Q: The target is a transcriptional regulator from Halobacteriales, possibly a single domain of it, and the binder is an antibody Fv.

The target sequence is: MVDNEPGLEAWKEHTSAFDRVRSVAEAVAQPRSASDIADETLVAENTARSHLKRLVEMSVLLKTDRGGTTLYTPDPLYVRLRTLRELLEEYGHDGLIGL

The starting design is: VH: QVQLQQPGAELVKPGASVKLSCKASGYTFTYAFMNWVKQRPGQGLEWIGNIFPELVLTHYNEKFKNKATLTVDTSSSTAYMQLSSLTSDDSAVYYCANKTLGLFYWGQGTLVTVSA VL: DIVMTQAAPSVPVTPGESVSISCRSSKSLLNSFGDYLLYWFLQRPGQSPQLLIYRASNRASGVPDRFSGSGSGTAFTLRISRVEAEDVGVYYCLQTRQSPYTFGAGTKLELK

The predicted pose of the binder on its target:
């Protein structure tokens, strides 16, 4: 059934579950649980856990264990490399983005 | 828990300079741009420029390149903006705001009042 | 410079209504990662701006789910369902796709 919240429904409808989980998880300021990520991304918790595991395997995220709860945070190297690539694009060095 | 601490107010005379501070906590200071934004009373927001602390790379809105100088002290996680040759047009609230992939948190702003 | 246009300087609203606030850019805000570098902020009276939406559609942590962002290319919308009194203030869009970063002029949300 279509929800009458068009901005959230459009995001859910036009962005894959993986991309929603990636977009939110890579941007958190503090470590977050799979439950928190699932709530923010409108994704079932089991699906969020699966995508978060993939993102750790891809070195986009790091995980830690706090009191039996797994928490996720962006990998600092990934953040720095992505920031550098975006900076180059901001200043018109788009020819270097593919590196 | 991300916090950007700015002094509340500065009273300065025309022609003087002022150095505004922005002390950051709750995130890795060197991994985020620190932006500076001007807001005159009752008006909109103007981007002044930013600095990337890890590389000490500064970028200025052309409008402010002869007015503002951005620096950082990474040992104290503090960003600074110096405003020079102050006039009444420089009376405004000045915000610092960090930026990462998903962060964009603002300080409380410093009210700069330039009065004879 | 990329010009950001918020065509409505103010929008009157009755609590409980839903509203949309528009923002248009003079150039595409798409980056090489497929993200639209468009942000929405709320500045409540007497306060500093608060991030609501990052990269066009992602709700910032702690922001109620009645706020949502949508749009692509050069046209973006912030939607607020069931407006509450605390939602009063000025809404700004910001692009960071290209230096210098530029804000829209703001749209003031006012109670009728």
């Amino acid at each position: 059934m279509v929800d009458n919240e068009p901005g959230l429904e459009a995001w859910k409808e036009h962005t894959s579950a993986f991309d929603r989980v990636r977009s939110v998880a890579e941007a958190v300021a503090q470590p977050r649980s799979a439950s928190d990520i699932a709530d923010e991304t409108l994704v079932a918790e089991n699906t969020a856990r699966s995508h978060l595991k993939r993102l750790v395997e891809m070195s986009v995220l790091l995980k830690t264990d706090r009191g039996g709860t797994t928490l996720y945070t962006p990998d600092p190297l990934y953040v720095r490399l992505r920031t550098l690539r975006e900076l180059l694009e901001e200043y018109g060095h788009d020819g270097l983005i593919g590196l | 828990q991300v916090q950007l601490q700015q002094p509340g107010a500065e009273l300065v005379k025309p022609g003087a300079s002022v150095k505004l501070s922005c002390k950051a906590s709750g995130y890795t200071f060197t991994y985020a741009f620190m932006n500076w934004v001007k807001q005159r009373p009752g008006q909109g927001l103007e981007w002044i420029g930013n600095i990337f602390p890890e590389l000490v790379l500064t970028h200025y809105n052309e409008k402010f390149k002869n007015k503002a100088t951005l620096t950082v002290d990474t040992s104290s996680s503090t960003a600074y903006m110096q405003l020079s040759s102050l006039t009444s047009d420089d009376s405004a609230v000045y915000y610092c705001a960090n930026k990462t992939l998903g962060l964009f948190y603002w300080g409380q702003g410093t009210l700069v009042t330039v009065s004879a | 410079d990329i010009v950001m246009t918020q065509a409505a300087p103010s929008v009157p609203v009755t609590p409980g209504e839903s509203v949309s606030i528009s923002c248009r850019s003079s150039k595409s805000l798409l980056n090489s990662f497929g993200d639209y570098l468009l942000y929405w902020f709320l500045q409540r009276p007497g306060q500093s701006p608060q991030l609501l939406i990052y990269r066009a559609s992602n709700r910032a942590s702690g922001v109620p789910d009645r706020f949502s962002g949508s749009g692509s290319g050069t046209a973006f919308t912030l939607r607020i369902s069931r407006v509450e009194a605390e939602d009063v203030g000025v809404y700004y869009c910001l692009q960071t796709r290209q230096s210098p970063y530029t804000f829209g002029a703001g749209t003031k949300l006012e109670l009728k």

With residues numbered sequentially along each chain, how does the antibody sit?

A: It lies mainly along the target helix that carries Arg80 through Tyr91. Heavy-chain Glu54 forms a salt bridge with target Arg80, and heavy-chain Phe33 rests against target Thr83 and Leu87. Light-chain loops hydrogen-bond to the target's acidic Glu86, Glu89 and Glu90, while light-chain Asp35 and Arg55 pair with target Arg82 and Glu26, respectively. All structures and outcomes here come from computer prediction, not laboratory measurement.

Q: The first trial is heavy-chain Y31S, in CDR-H1. What happens?

A: It ranks about level with the start and is not kept. The tyrosine lies against target Pro76 and Arg80, whereas the short serine makes no lasting contact. Light-chain Ser32 gains a hydrogen bond to target Arg85. The ring appears dispensable here.

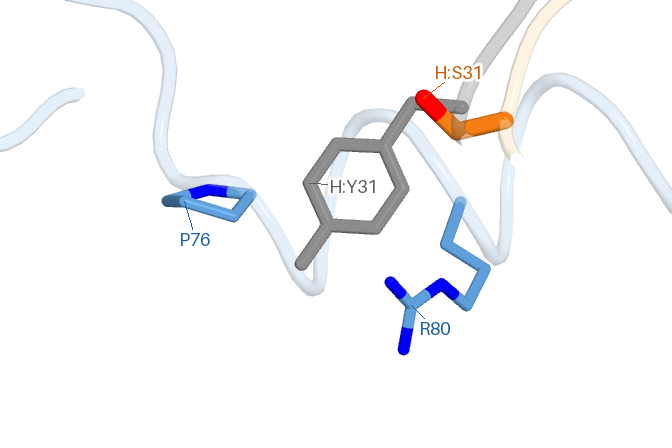
Heavy-chain Y31S beside target Pro76 and Arg80, with the old side chain gray, the new one orange and target residues blue. Throughout, dashed lines are the polar contacts of just the one model drawn; only those that persist from model to model count as bonds in the text.

Q: What about light-chain N31K, in CDR-L1?

A: This ranks far worse and is dropped. The asparagine hydrogen-bonds to target Glu86, but with lysine the prediction cannot place the antibody reliably. A positive charge might seem suited to a glutamate, yet the long side chain may not fit. That remains a guess without a dependable structure.

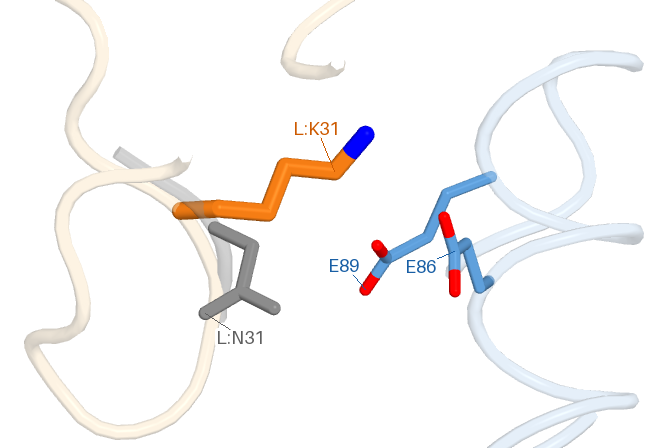
Light-chain N31K with target Glu86 and Glu89.

Q: In the same loop, how does light-chain F33Y fare?

A: It is expected to be a weaker binder, so the start stands. Phenylalanine lies against target Arg82, Arg85 and Glu86, and tyrosine keeps only the arginines. Hydrogen bonds from light-chain Asn31 to target Glu86 and light-chain Ser99 to target Tyr91 disappear, although heavy-chain Lys99 gains a salt bridge to Glu86. The cost may come from this rearrangement more than from the hydroxyl itself.

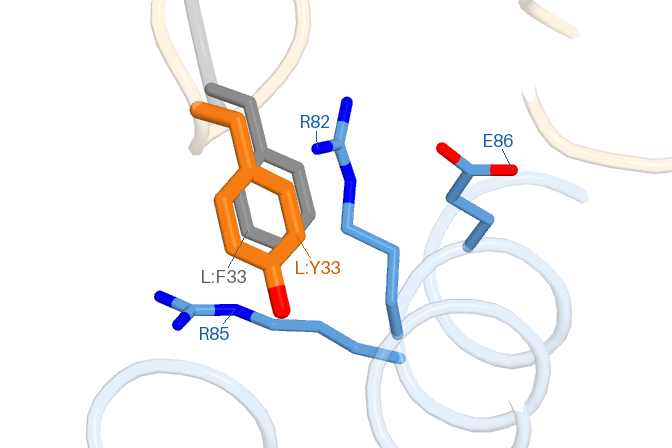
Light-chain F33Y with target Arg82, Arg85 and Glu86.

Q: And heavy-chain L101F, in CDR-H3?

A: The design ranks worse, and leucine stays. Leucine nestles against target Glu26 and Arg82, bridging separate helices. Phenylalanine leaves the binding arrangement uncertain, so crowding by the rigid ring is plausible but unconfirmed.

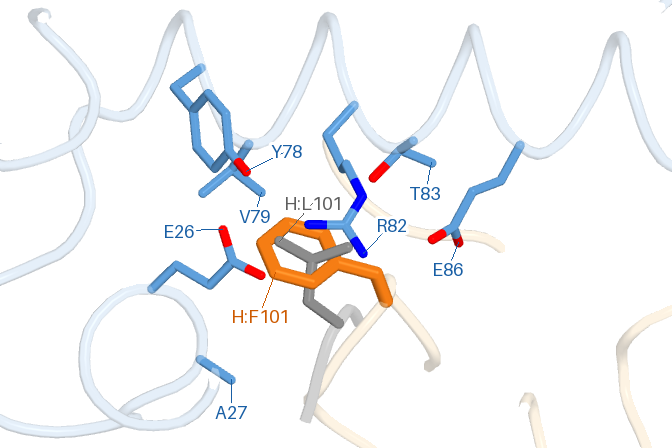
Heavy-chain L101F with nearby target residues including Glu26, Tyr78, Val79 and Arg82.

Q: What does heavy-chain T58I do in CDR-H2?

A: The ranking is essentially unchanged, and it is not adopted. Neither threonine nor isoleucine stays in touch with the target, so the added hydrophobic surface seems to have no partner.

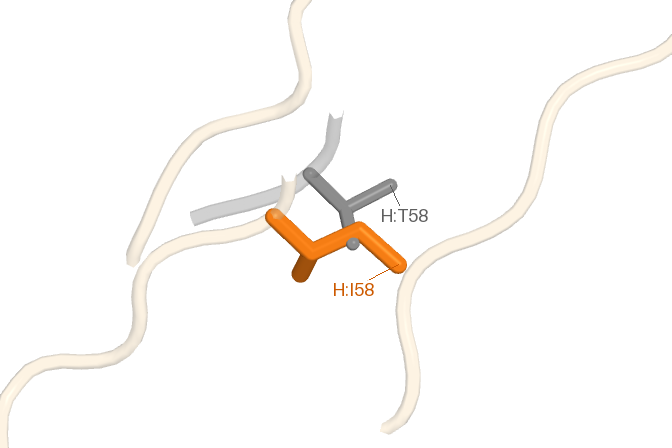
Heavy-chain T58I, with no target residue near enough to draw.

Q: Back in CDR-H1, what comes of heavy-chain F33V?

A: It ranks better and becomes the best design so far. Phenylalanine touches target Thr83 and Leu87, while valine touches only Leu87. Its neighbours, however, engage: heavy-chain Phe52 meets target Leu87, heavy-chain Leu57 meets target Tyr91, and heavy-chain Asn50 hydrogen-bonds to that tyrosine. The smaller side chain probably lets CDR-H2 settle against the helix, outweighing lost hydrogen bonds from light-chain Arg97 and Ser99.

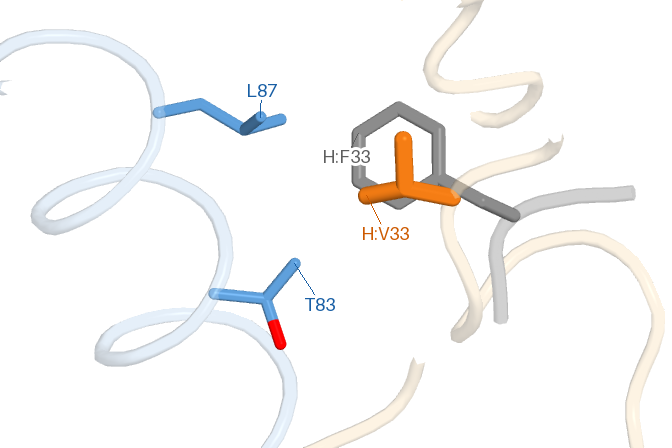
Heavy-chain F33V with target Thr83 and Leu87.

Q: With that valine in place, what about heavy-chain T58W?

A: There is no real change in rank, so threonine stays. Both residues only graze target Tyr91, though heavy-chain Tyr31 picks up a hydrogen bond to target Arg80. Even a large ring finds little to do at this peripheral position.

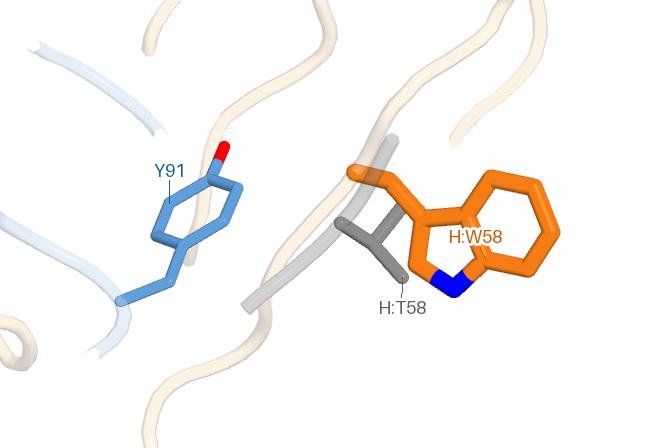
Heavy-chain T58W with target Tyr91.

Q: How do light-chain N31S and F33L perform together?

A: They rank about even with the best design so far and are set aside. In this background Asn31 only brushes target Glu86 and Glu89, and serine brushes just Glu89. Leucine keeps the phenylalanine's contacts with target Arg82 and Arg85 but loses Glu86, while light-chain Ser32 gains a hydrogen bond to Arg85. The smaller pair is tolerated, though the separate effects are unknown.

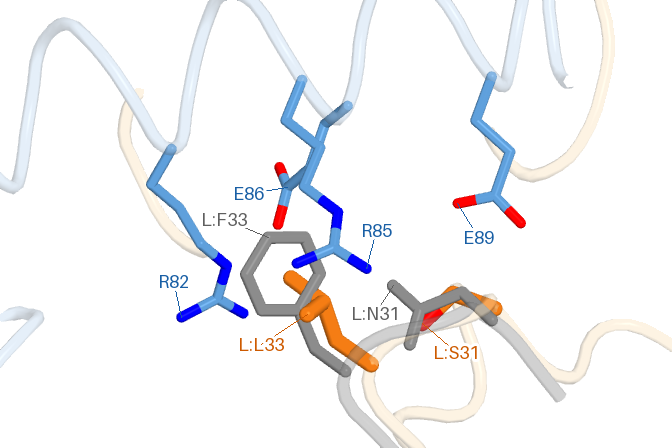
Light-chain N31S and F33L with target Arg82, Arg85, Glu86 and Glu89.

Q: What follows from light-chain Y101N, in CDR-L3?

A: A stronger binder is expected, and the substitution is carried forward. Tyrosine both hydrogen-bonds to target Glu90 and presses against it; asparagine keeps the bond without the bulk. Heavy-chain Asn50 now also bonds to Glu90 and light-chain Ser99 moves against it, although heavy-chain Leu57 leaves target Tyr91. Removing the ring seems to let small polar groups gather around the glutamate.

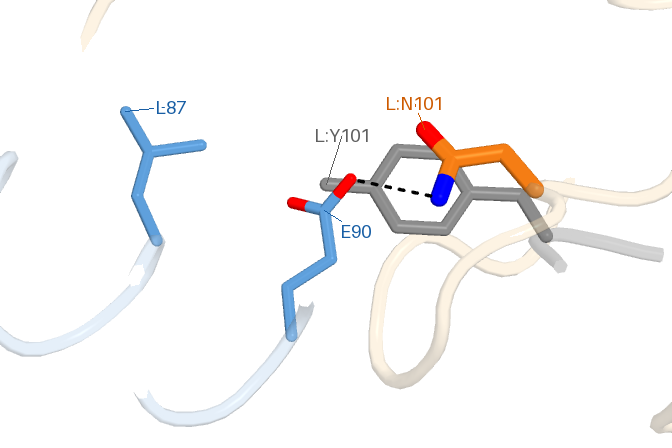
Light-chain Y101N with target Leu87 and Glu90.

Q: How does light-chain F33I compare on that design?

A: It ranks much the same and is not kept. Isoleucine holds target Arg82 and Arg85 but not Glu86. Light-chain Asn31 loses its hydrogen bond to Glu86, while light-chain Ser32 gains one to Arg85. A nonaromatic side chain can apparently cover the arginines' hydrocarbon stems too.

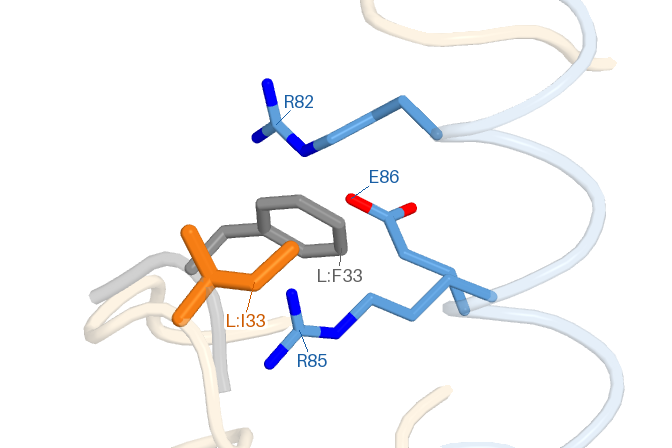
Light-chain F33I with target Arg82, Arg85 and Glu86.

Q: What about heavy-chain G102Y in CDR-H3 with light-chain T96K in CDR-L3?

A: The pair ranks worse and is discarded. Glycine only skims target Ala27, whereas tyrosine lies against Ala27 and Glu26 and hydrogen-bonds to the latter. Lysine turns the threonine's faint contact with target Glu90 into a salt bridge, and other polar contacts appear. But heavy-chain Phe52 loses target Thr83, heavy-chain Leu101 loses target Tyr78, and light-chain Asn31 loses its bond to target Glu86. The added bulk may disturb the existing fit, though neither substitution can be singled out.

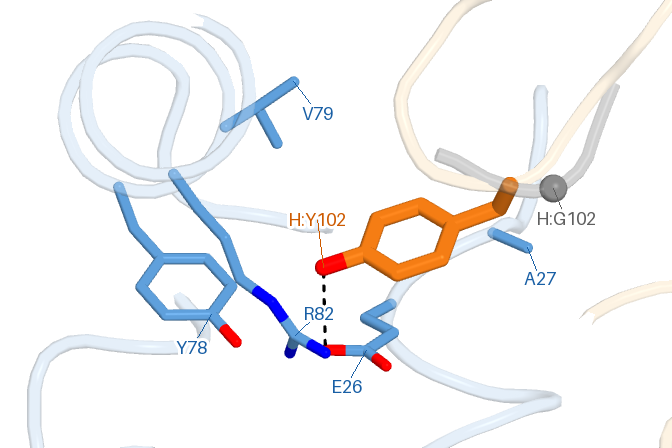
Heavy-chain G102Y with nearby target residues including Glu26, Ala27 and Tyr78.

Q: And light-chain R59K in CDR-L2 with light-chain Q98K in CDR-L3?

A: This combination ranks better, and both substitutions join the best design so far. Arg59 grazes target Leu8 and Glu40, while its replacement has no persistent contact. Gln98 brushes target Glu90, and lysine there lightly reaches Glu89, Glu90 and Gly92. An unfavorable approach of light-chain Asp65 to target Glu5 also goes away. Positive charge near the acidic helix end may help, but such faint contacts do not clearly explain the gain or show which substitution supplies it.

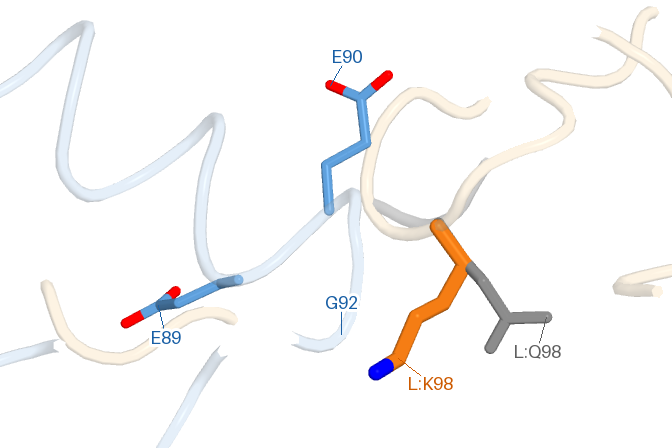
Light-chain Q98K with target Glu89, Glu90 and Gly92.

Q: What is the result of heavy-chain N50E, in CDR-H2?

A: Its rank hardly moves, and asparagine stays. Asparagine hydrogen-bonds to target Glu90 and Tyr91; glutamate gives up those bonds and puts a negative charge near Glu90. Heavy-chain Phe52 also loses target Leu84. New contacts with Tyr91 from heavy-chain Leu57 and light-chain Ser99 may compensate, but the contacts alone would suggest a penalty.

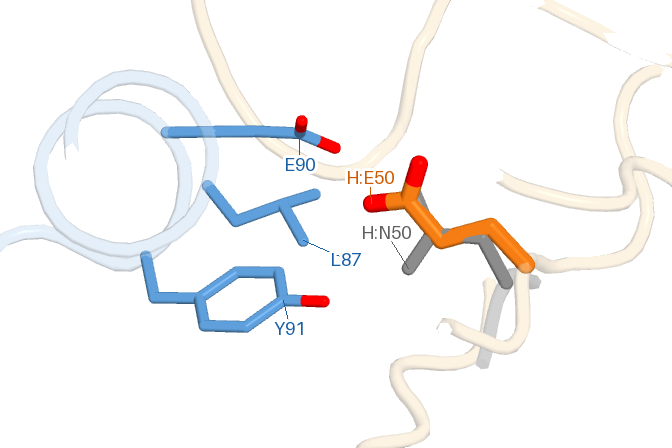
Heavy-chain N50E with target Leu87, Glu90 and Tyr91.

Q: What does light-chain F33Y do on the present design?

A: This time it ranks on a par with the best design so far, and phenylalanine is retained. Tyrosine preserves the contacts with target Arg82, Arg85 and Glu86, without the earlier rearrangement. Its effect evidently depends on the rest of the design.

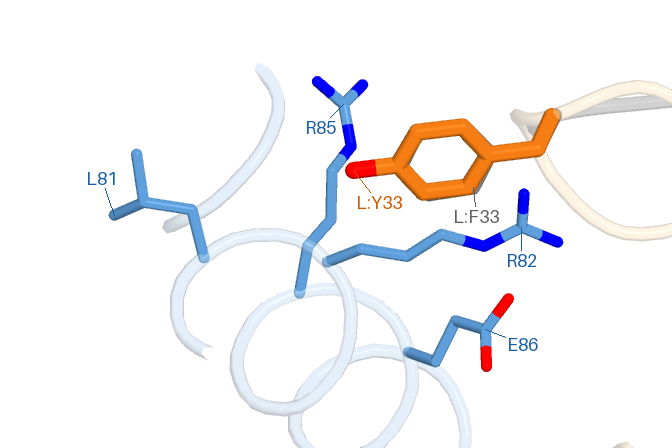
Light-chain F33Y with target Leu81, Arg82, Arg85 and Glu86.

Q: How about light-chain S32N in CDR-L1 with light-chain R55F in CDR-L2?

A: The prediction is a weaker binder, so neither is kept. Serine hydrogen-bonds to target Arg85 and Glu89, engaging Glu89 through its backbone as well; asparagine keeps only a side-chain bond and contact with Glu89. Arg55 forms a salt bridge with target Glu26 despite nearby target Arg22 and Arg82, whereas phenylalanine hardly reaches Glu26 or Arg82. Light-chain Tyr54 also loses contact with target Ser23. The lost polar pairings probably matter, but either substitution could be responsible.

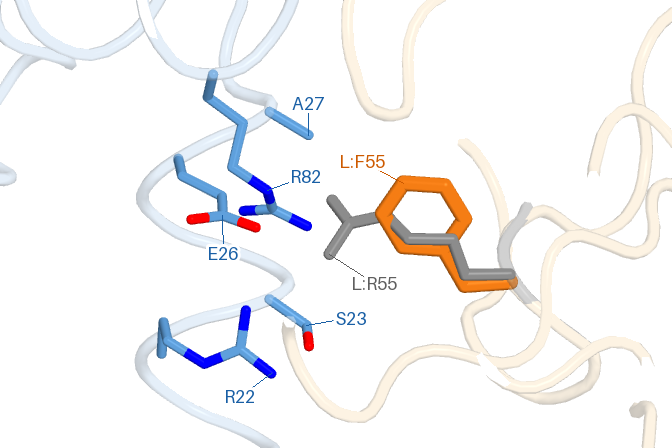
Light-chain R55F with nearby target residues including Arg22, Glu26 and Arg82.

Q: Which design comes out best overall?

A: The one carrying heavy-chain F33V and light-chain R59K, Q98K and Y101N. It ranks far better than the start, and its interface is predicted with confidence.

Its sequence is: VH: QVQLQQPGAELVKPGASVKLSCKASGYTFTYAVMNWVKQRPGQGLEWIGNIFPELVLTHYNEKFKNKATLTVDTSSSTAYMQLSSLTSDDSAVYYCANKTLGLFYWGQGTLVTVSA VL: DIVMTQAAPSVPVTPGESVSISCRSSKSLLNSFGDYLLYWFLQRPGQSPQLLIYRASNKASGVPDRFSGSGSGTAFTLRISRVEAEDVGVYYCLQTRKSPNTFGAGTKLELK

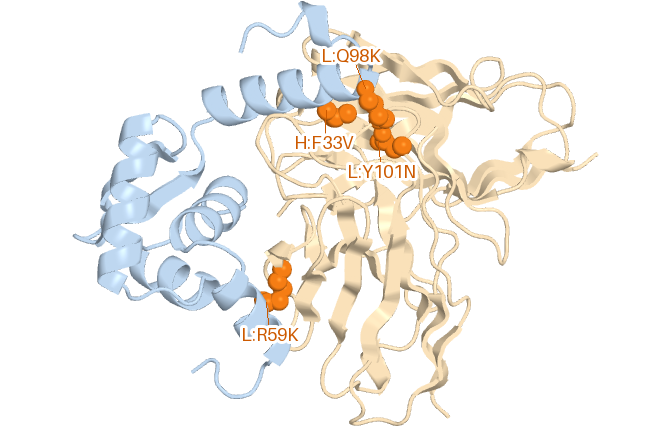
The final complex, with the target pale blue, the binder pale orange and side chains that differ from the start as orange spheres.

Q: What does this target want from a binder?

A: The predictions favor hydrophobic cover for target Thr83, Leu84 and Leu87, supplied by heavy-chain Phe52, Leu55 and a compact Val33. They prefer leucine to phenylalanine at heavy-chain 101, against target Glu26, Tyr78, Val79 and Arg82. Light-chain 33 covers target Arg82 and Arg85 and accepts several hydrophobic side chains, none ranking above phenylalanine.

For the target's acidic Glu86, Glu89 and Glu90, the favored design uses small hydrogen-bonding residues: light-chain Asn31, Ser32 and Asn101, plus heavy-chain Asn50, which can be exchanged without clear cost. It also retains salt bridges from heavy-chain Glu54 to target Arg80, light-chain Asp35 to target Arg22 and Arg82, and light-chain Arg55 to target Glu26.

The predictions argue against lysine at light-chain 31, the original large rings at heavy-chain 33 and light-chain 101, and the G102Y/T96K and S32N/R55F pairs. Changes at heavy-chain 31 and 58 offer no predicted gain. Overall, they favor side chains that leave their neighbours room to meet the helix over bulk added for new contacts.